The surface covered by the binder on the candidate ThiS protein from Burkholderiales was a largely hydrophobic patch of strands and loops, bordered by a few charged residues and running out into the C-terminal tail. An 89-residue minibinder lay across it, using mainly three strands and its second helix. The structures and effects on binding described here were computed, and are plausible estimates rather than measurements.

The target sequence was: MIAITLNHERVPLEDGATLASLIASLPEAPAALATAVNGDFVPRARRPEVVLRDGDAVMTFEPITGG

The starting binder was: GESDQELAERIARRAVERLQERFPDYNLKFGPDENFTVEVEADGDYFTFFFRYRDRPFGFSVFVKGRSVEEIVERVAAEAIKRFEALLQ

Modelled complex:
Amino acid sequence: MIAITLNHERVPLEDGATLASLIASLPEAPAALATAVNGDFVPRARRPEVVLRDGDAVMTFEPITGG
Amino acid sequence: GESDQELAERIARRAVERLQERFPDYNLKFGPDENFTVEVEADGDYFTFFFRYRDRPFGFSVFVKGRSVEEIVERVAAEAIKRFEALLQ
């Protein structure tokens, strides 16, 4: 069991959780969601490759108003 | 022809030029830099722009279908200027 922060909120995760599995678990996430881990942008295609570690800071960014 | 990824990068370059004009003392340039980076991803009908100034990230996506390149540049630049200005306060 590890703990990360998601937009400054502490979230417990299973060992081996990836950025892809975390984002897939979010209810109602927009399809165009952008993500960063520890201040580094992670493209959607690379999310399955990013294994989250205890203390990682995950940020999400949504589409701007009007598209 | 130009790929969607190449187009998104070209748009990002133009948006960063607008940022540099607005904030000339910050030496903001598109390209590798320790203090300022811009990453872009073309994903279907959205282009995603991720900016980082030192340790301060901000990012957003813009819907691009049916819009001219110039319109998209204006929308990206306007949002980036707003976010960067807020970051400085």
């Amino acid at each position: 069991m590890i703990a990360i922060t998601l937009n400054h909120e502490r979230v417990p995760l299973e060992d081996g959780a990836t950025l892809a599995s975390l984002i897939a678990s979010l209810p109602e996430a927009p399809a165009a969601l952008a993500t960063a881990v520890n201040g580094d942008f992670v493209p959607r295609a690379r999310r399955p490759e990013v294994v989250l570690r205890d203390g990682d800071a995950v940020m999400t960014f949504e589409p701007i108003t009007g598209g | 022809g130009e790929s969607d990824q190449e187009l998104a990068e070209r748009i990002a370059r133009r948006a960063v030029e607008r940022l540099q004009e607005r904030f000339p003392d910050y030496n903001l340039k598109f390209g590798p830099d320790e203090n300022f980076t811009v990453e872009v991803e073309a994903d279907g009908d959205y282009f995603t722009f991720f900016f980082r100034y030192r340790d301060r990230p901000f990012g957003f996506s813009v819907f691009v279908k049916g819009r001219s390149v110039e319109e998209i540049v204006e929308r990206v630049a306007a949002e980036a200027i707003k976010r960067f200005e807020a970051l400085l306060q």

Each candidate was made from the best design so far, called the parent. All changes were to the binder.

The first candidate, E41D with F60Y, was predicted to leave the binder about as able to bind the target. The shorter acid on the first strand still rested against target F41 and P43 but lost a hydrogen bond to the backbone of target R44. On the third strand, tyrosine met target I64 as phenylalanine had. Binder R67 also lost its bond to target G66. Neither change was kept.

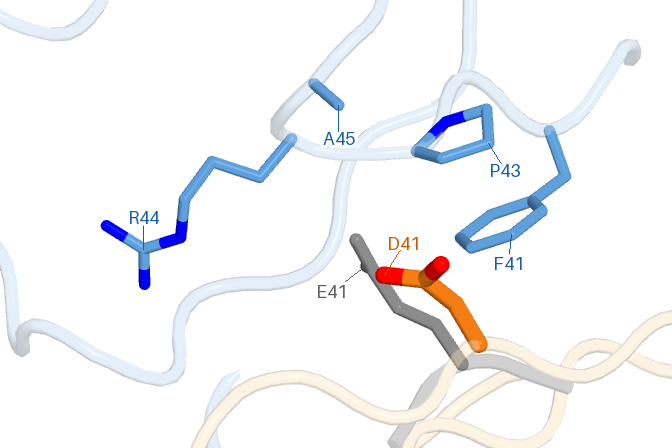
E41D beside target F41, P43 and R44, with the old side chain gray, the new one orange and target residues blue. Dashes in these pictures mark polar contacts in a single prediction; some don't hold up in repeat predictions, and the text doesn't count them.

Swapped into the parent, E41D with R83Q greatly boosted predicted binding. Binder D41 now touched only target F41, while Q83, on the second helix, gave up a marginal contact with target I64. Elsewhere, binder R67 gained a hydrogen bond to target G67, and P57 and S61 lost some packing. Comparison with the first candidate hinted at a role for R83Q, but the contacts did not explain the gain. Both changes were carried forward.

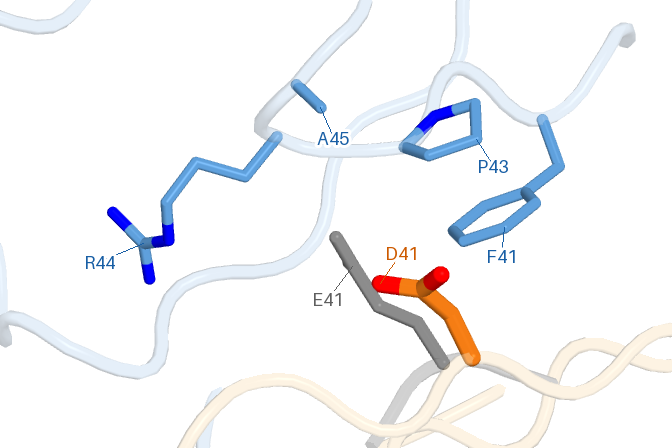
E41D with target F41, P43, R44 and A45.

As for F60V, the binder ended up binding far worse in the prediction, and the parent stood. The ring of F60 had lain against target I64, whereas the valine candidate could not be placed reliably on the target. Since tyrosine had been tolerated, a large ring probably helped to hold the tail.

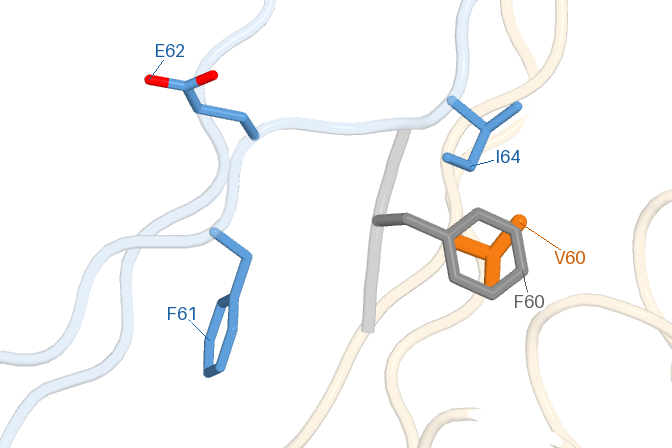
F60V near target F61, E62 and I64.

The candidate with G59A and R67F was expected to be less able to bind, and was set aside. Alanine on the third strand added packing against target F61. In the loop beyond, however, phenylalanine could not replace the hydrogen bonds from R67 to the backbone of target G66 and G67, and binder F63 lost its packing on the latter. Either change could have been responsible.

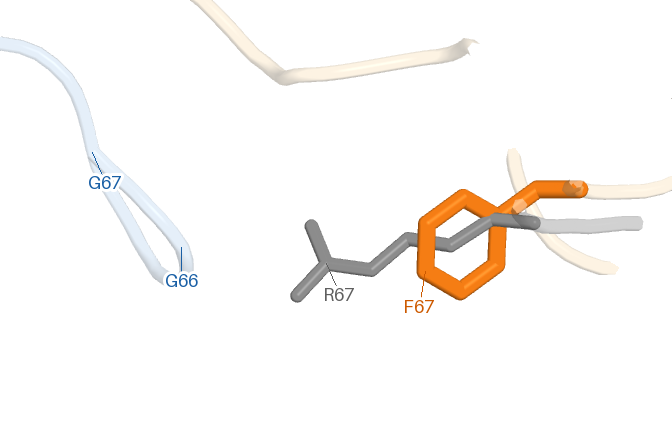
R67F beside target G66 and G67.

Introduced together, F50G and F60Q severely impaired modelled binding. On the second strand, F50 had nestled among target A36, F41 and F61, while F60 had covered target I64. No dependable bound arrangement remained, plausibly because so much hydrophobic surface had been removed at once.

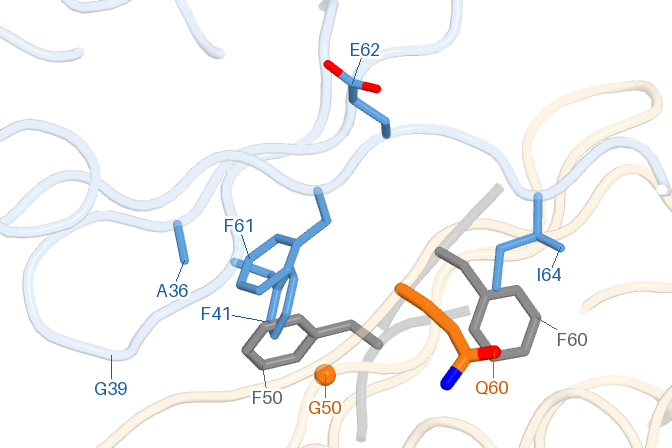
F50G and F60Q with target A36, F41, F61 and I64.

With E39S and G59H, the binder was predicted to bind far worse. E39, on the first strand, had leaned on target F41, and G59 had just grazed target F61. Serine offered less reach and histidine demanded more room, but the position of the binder became too uncertain to confirm either explanation.

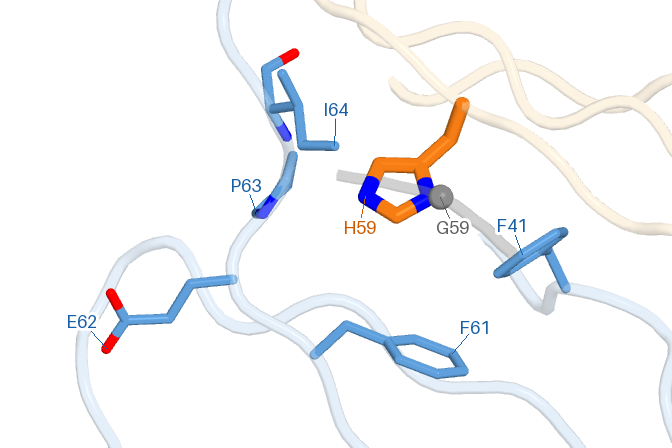
G59H near target F41, F61 and P63.

The F58L candidate was computed to be less able to bind the target. Both side chains at this third-strand position only brushed target F61, so the contacts left the loss unexplained. The ring may have supported the binder's own fold.

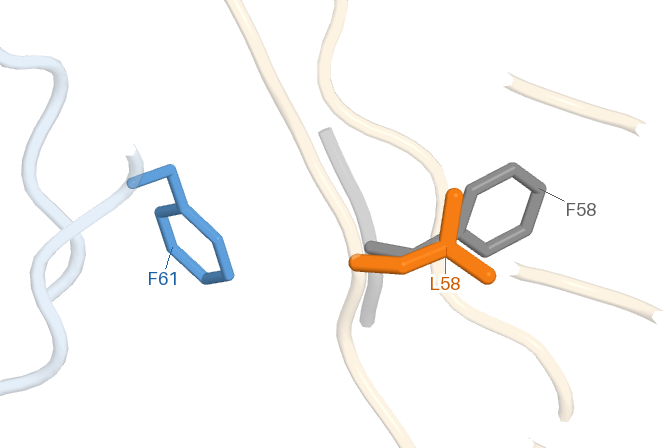
F58L beside target F61.

Placed in the parent, G59I sharply weakened predicted binding, and no convincing complex was found. Glycine had presumably let the third strand approach target F61, leaving too little space for a branched side chain. This fitted the milder loss with alanine and the severe one with histidine, although both had accompanied other changes.

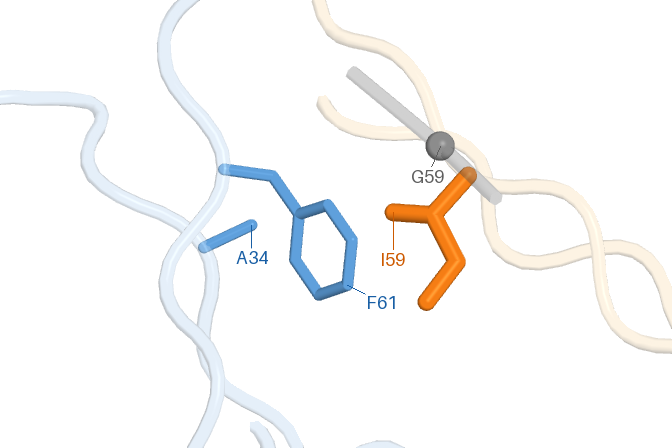
G59I with target A34 and F61.

As for S61E, modelled binding ended up far worse. Serine on the third strand had hydrogen-bonded to the backbone of target A32 and paired its own backbone with target I64. Glutamate instead touched target A32 and L33 and formed salt bridges with target R44 and R47, while binder R52, V62 and F63 all lost contacts. The new charge pairs apparently came at the cost of the strand's alignment with the tail.

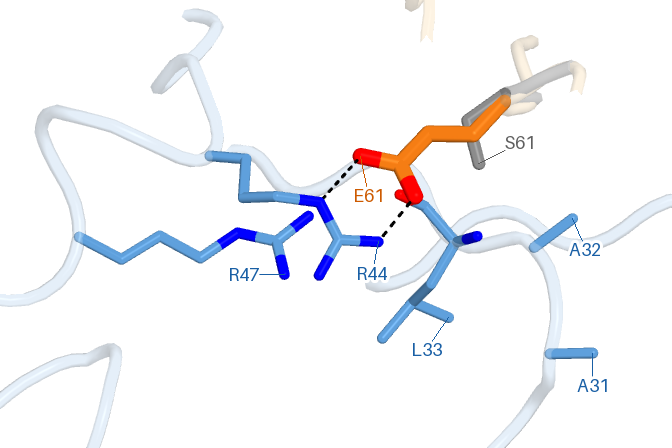
S61E near target A32, L33, R44 and R47, with the old binder laid onto the new pose.

The combination of D43P and F50L was expected to leave the binder much less able to bind, with no well-defined placement. Proline removed the loop acid that had paired with target R44, and leucine replaced the ring seated among target A36, F41 and F61. The two losses could not be separated, though both candidates lacking F50 had fared badly.

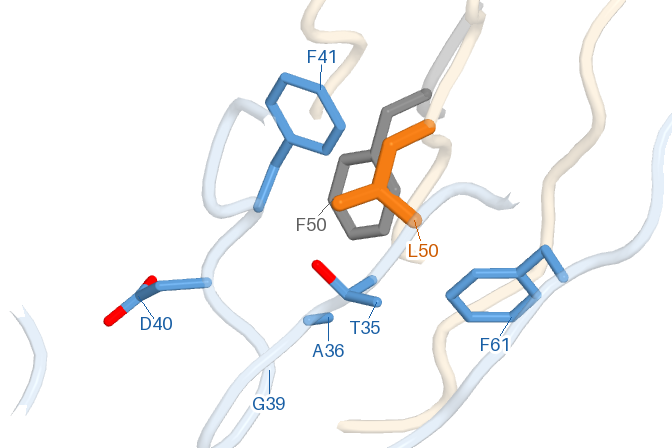
F50L among target A36, F41 and F61.

Brought into the second helix, R75I and E79D greatly impaired computed binding. E79 had rested on target I64, and R75 had lightly skirted the tail from target I64 to G67. The shorter replacements may have failed to reach the tail or weakened the helix, but no trustworthy complex was available to show this.

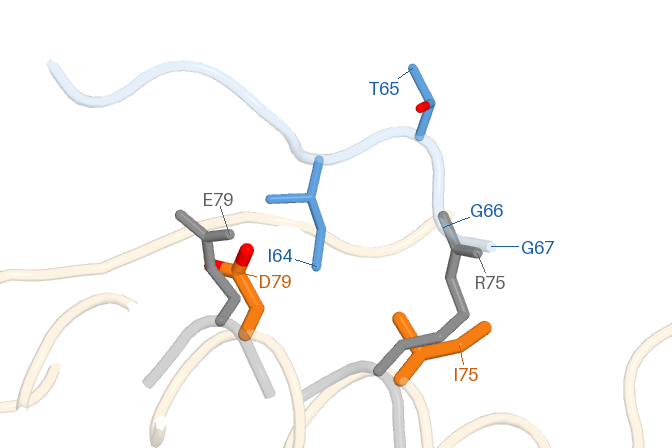
R75I and E79D beside target I64 to G67.

With T37V and T48S, the binder was predicted to bind far better. Position 37, on the first strand, made no lasting target contact before or after, although valine suits a strand and may have steadied the fold. On the second strand, T48 had pressed on target F41, whereas serine only grazed target A32, L33 and A34. Binder D41 gained packing on target P43 and a hydrogen bond to the backbone of target R44, and binder Y46 met target P63. The smaller residue perhaps let the sheet settle closer, but neither change was tested alone. Both entered the parent.

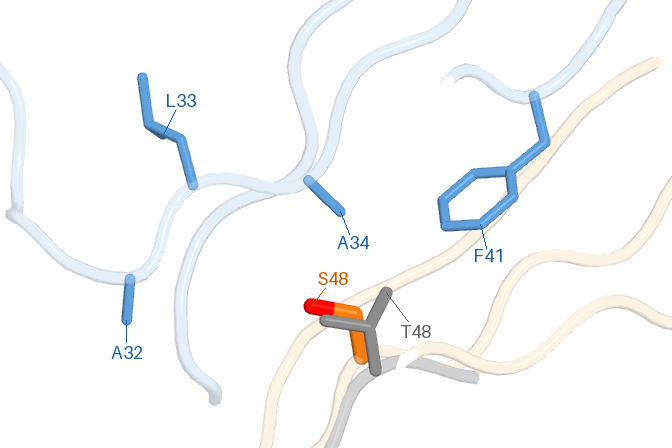
T48S with target A32, L33, A34 and F41.

The S61T candidate was expected to be better able to bind, and became the parent. Threonine preserved the hydrogen bond to target A32 and the backbone pairing with target E62 and I64, while adding packing against target A32, L33 and A34. Nearby, the salt bridge to target R44 passed from binder D43 to D41. Unlike glutamate, threonine seemed to fill a small space without disturbing the strand.

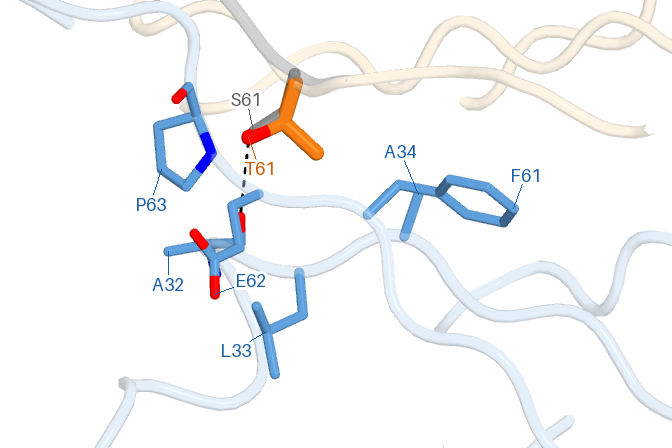
S61T near target A32, L33, A34 and E62.

Swapped into this parent, R52D strongly impaired predicted binding. Arginine on the second strand had formed a salt bridge with target D40 and a hydrogen bond to the backbone of target G39. Aspartate made neither, and was probably repelled by the target's acid. Binder D41 also lost its bonds to target R44, although binder D43 recovered its salt bridge.

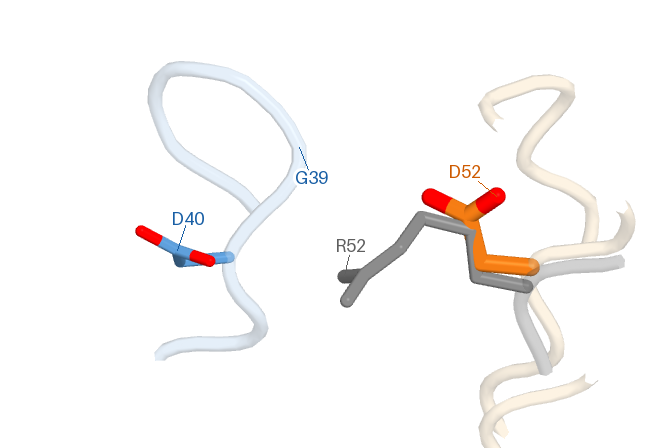
R52D beside target G39 and D40.

As for R52H with P57M, the modelled binder ended up binding far worse. Methionine on the third strand touched target G39 and F61, where proline had touched target M59. Histidine, shorter than arginine and mostly neutral, lost the bonds to target G39 and D40. Together with R52D, this suggested that those bonds mattered even without charge reversal, though P57M may have contributed.

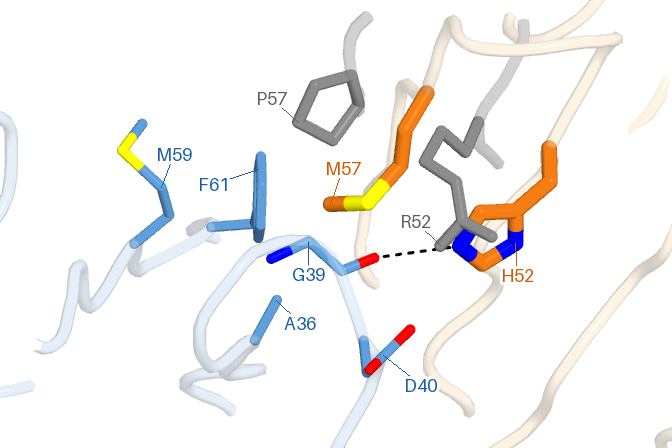
P57M and R52H with target G39, D40, M59 and F61.

The candidate with F58W and R67Y was predicted to be far less able to bind. Tryptophan, like phenylalanine, scarcely reached target F61, and tyrosine lost the hydrogen bonds to target G66 and G67. Binder contacts with target R44 were also rearranged. Both aromatic replacements of R67 had thus given up its hold on the tail, but neither was tested alone, and F58L had shown position 58 to be sensitive too.

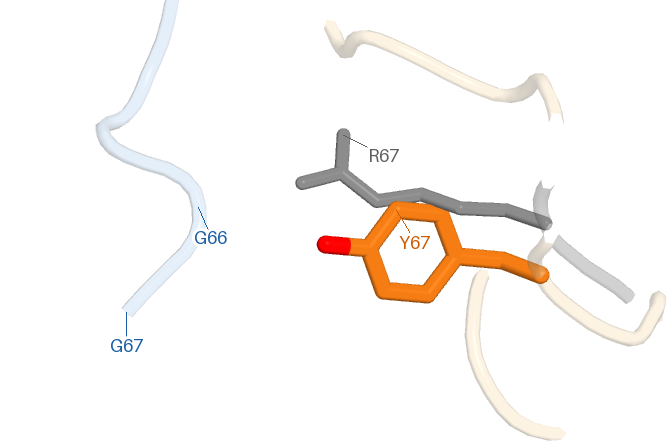
R67Y beside target G66 and G67.

The best design carried T37V, E41D, T48S, S61T and R83Q. It had a confidently modelled interface and was predicted to bind far better than the starting binder.

Its sequence was: GESDQELAERIARRAVERLQERFPDYNLKFGPDENFVVEVDADGDYFSFFFRYRDRPFGFTVFVKGRSVEEIVERVAAEAIKQFEALLQ

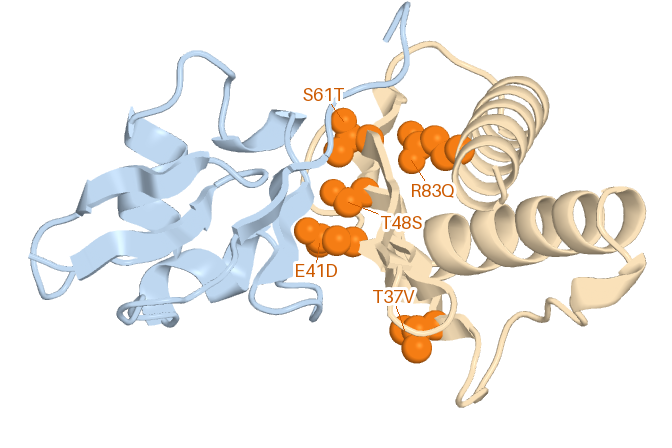
The final complex, with the target pale blue, the binder pale orange and the side chains that differ from the start as orange spheres.

Overall, the predictions favored a binder with an aromatic center, F50 among target A36, F41 and F61 and a ring at position 60 against target I64. They favored a third strand paired with the target's backbone, with glycine at binder position 59 and a small hydroxyl side chain, preferably threonine, at 61. At the rim, the preferred designs offered acids at 41 and 43 to target R44, arginine at 52 to target G39 and D40, and arginine at 67 to the tail's backbone. Serine at 48, valine at 37 and glutamine at 83 were supported only as parts of paired changes. The predictions disfavored shrinking the central rings, replacing binder F58, adding bulk at 59, placing a long acid at 61, shortening 75 and 79 together, or giving up either rim arginine.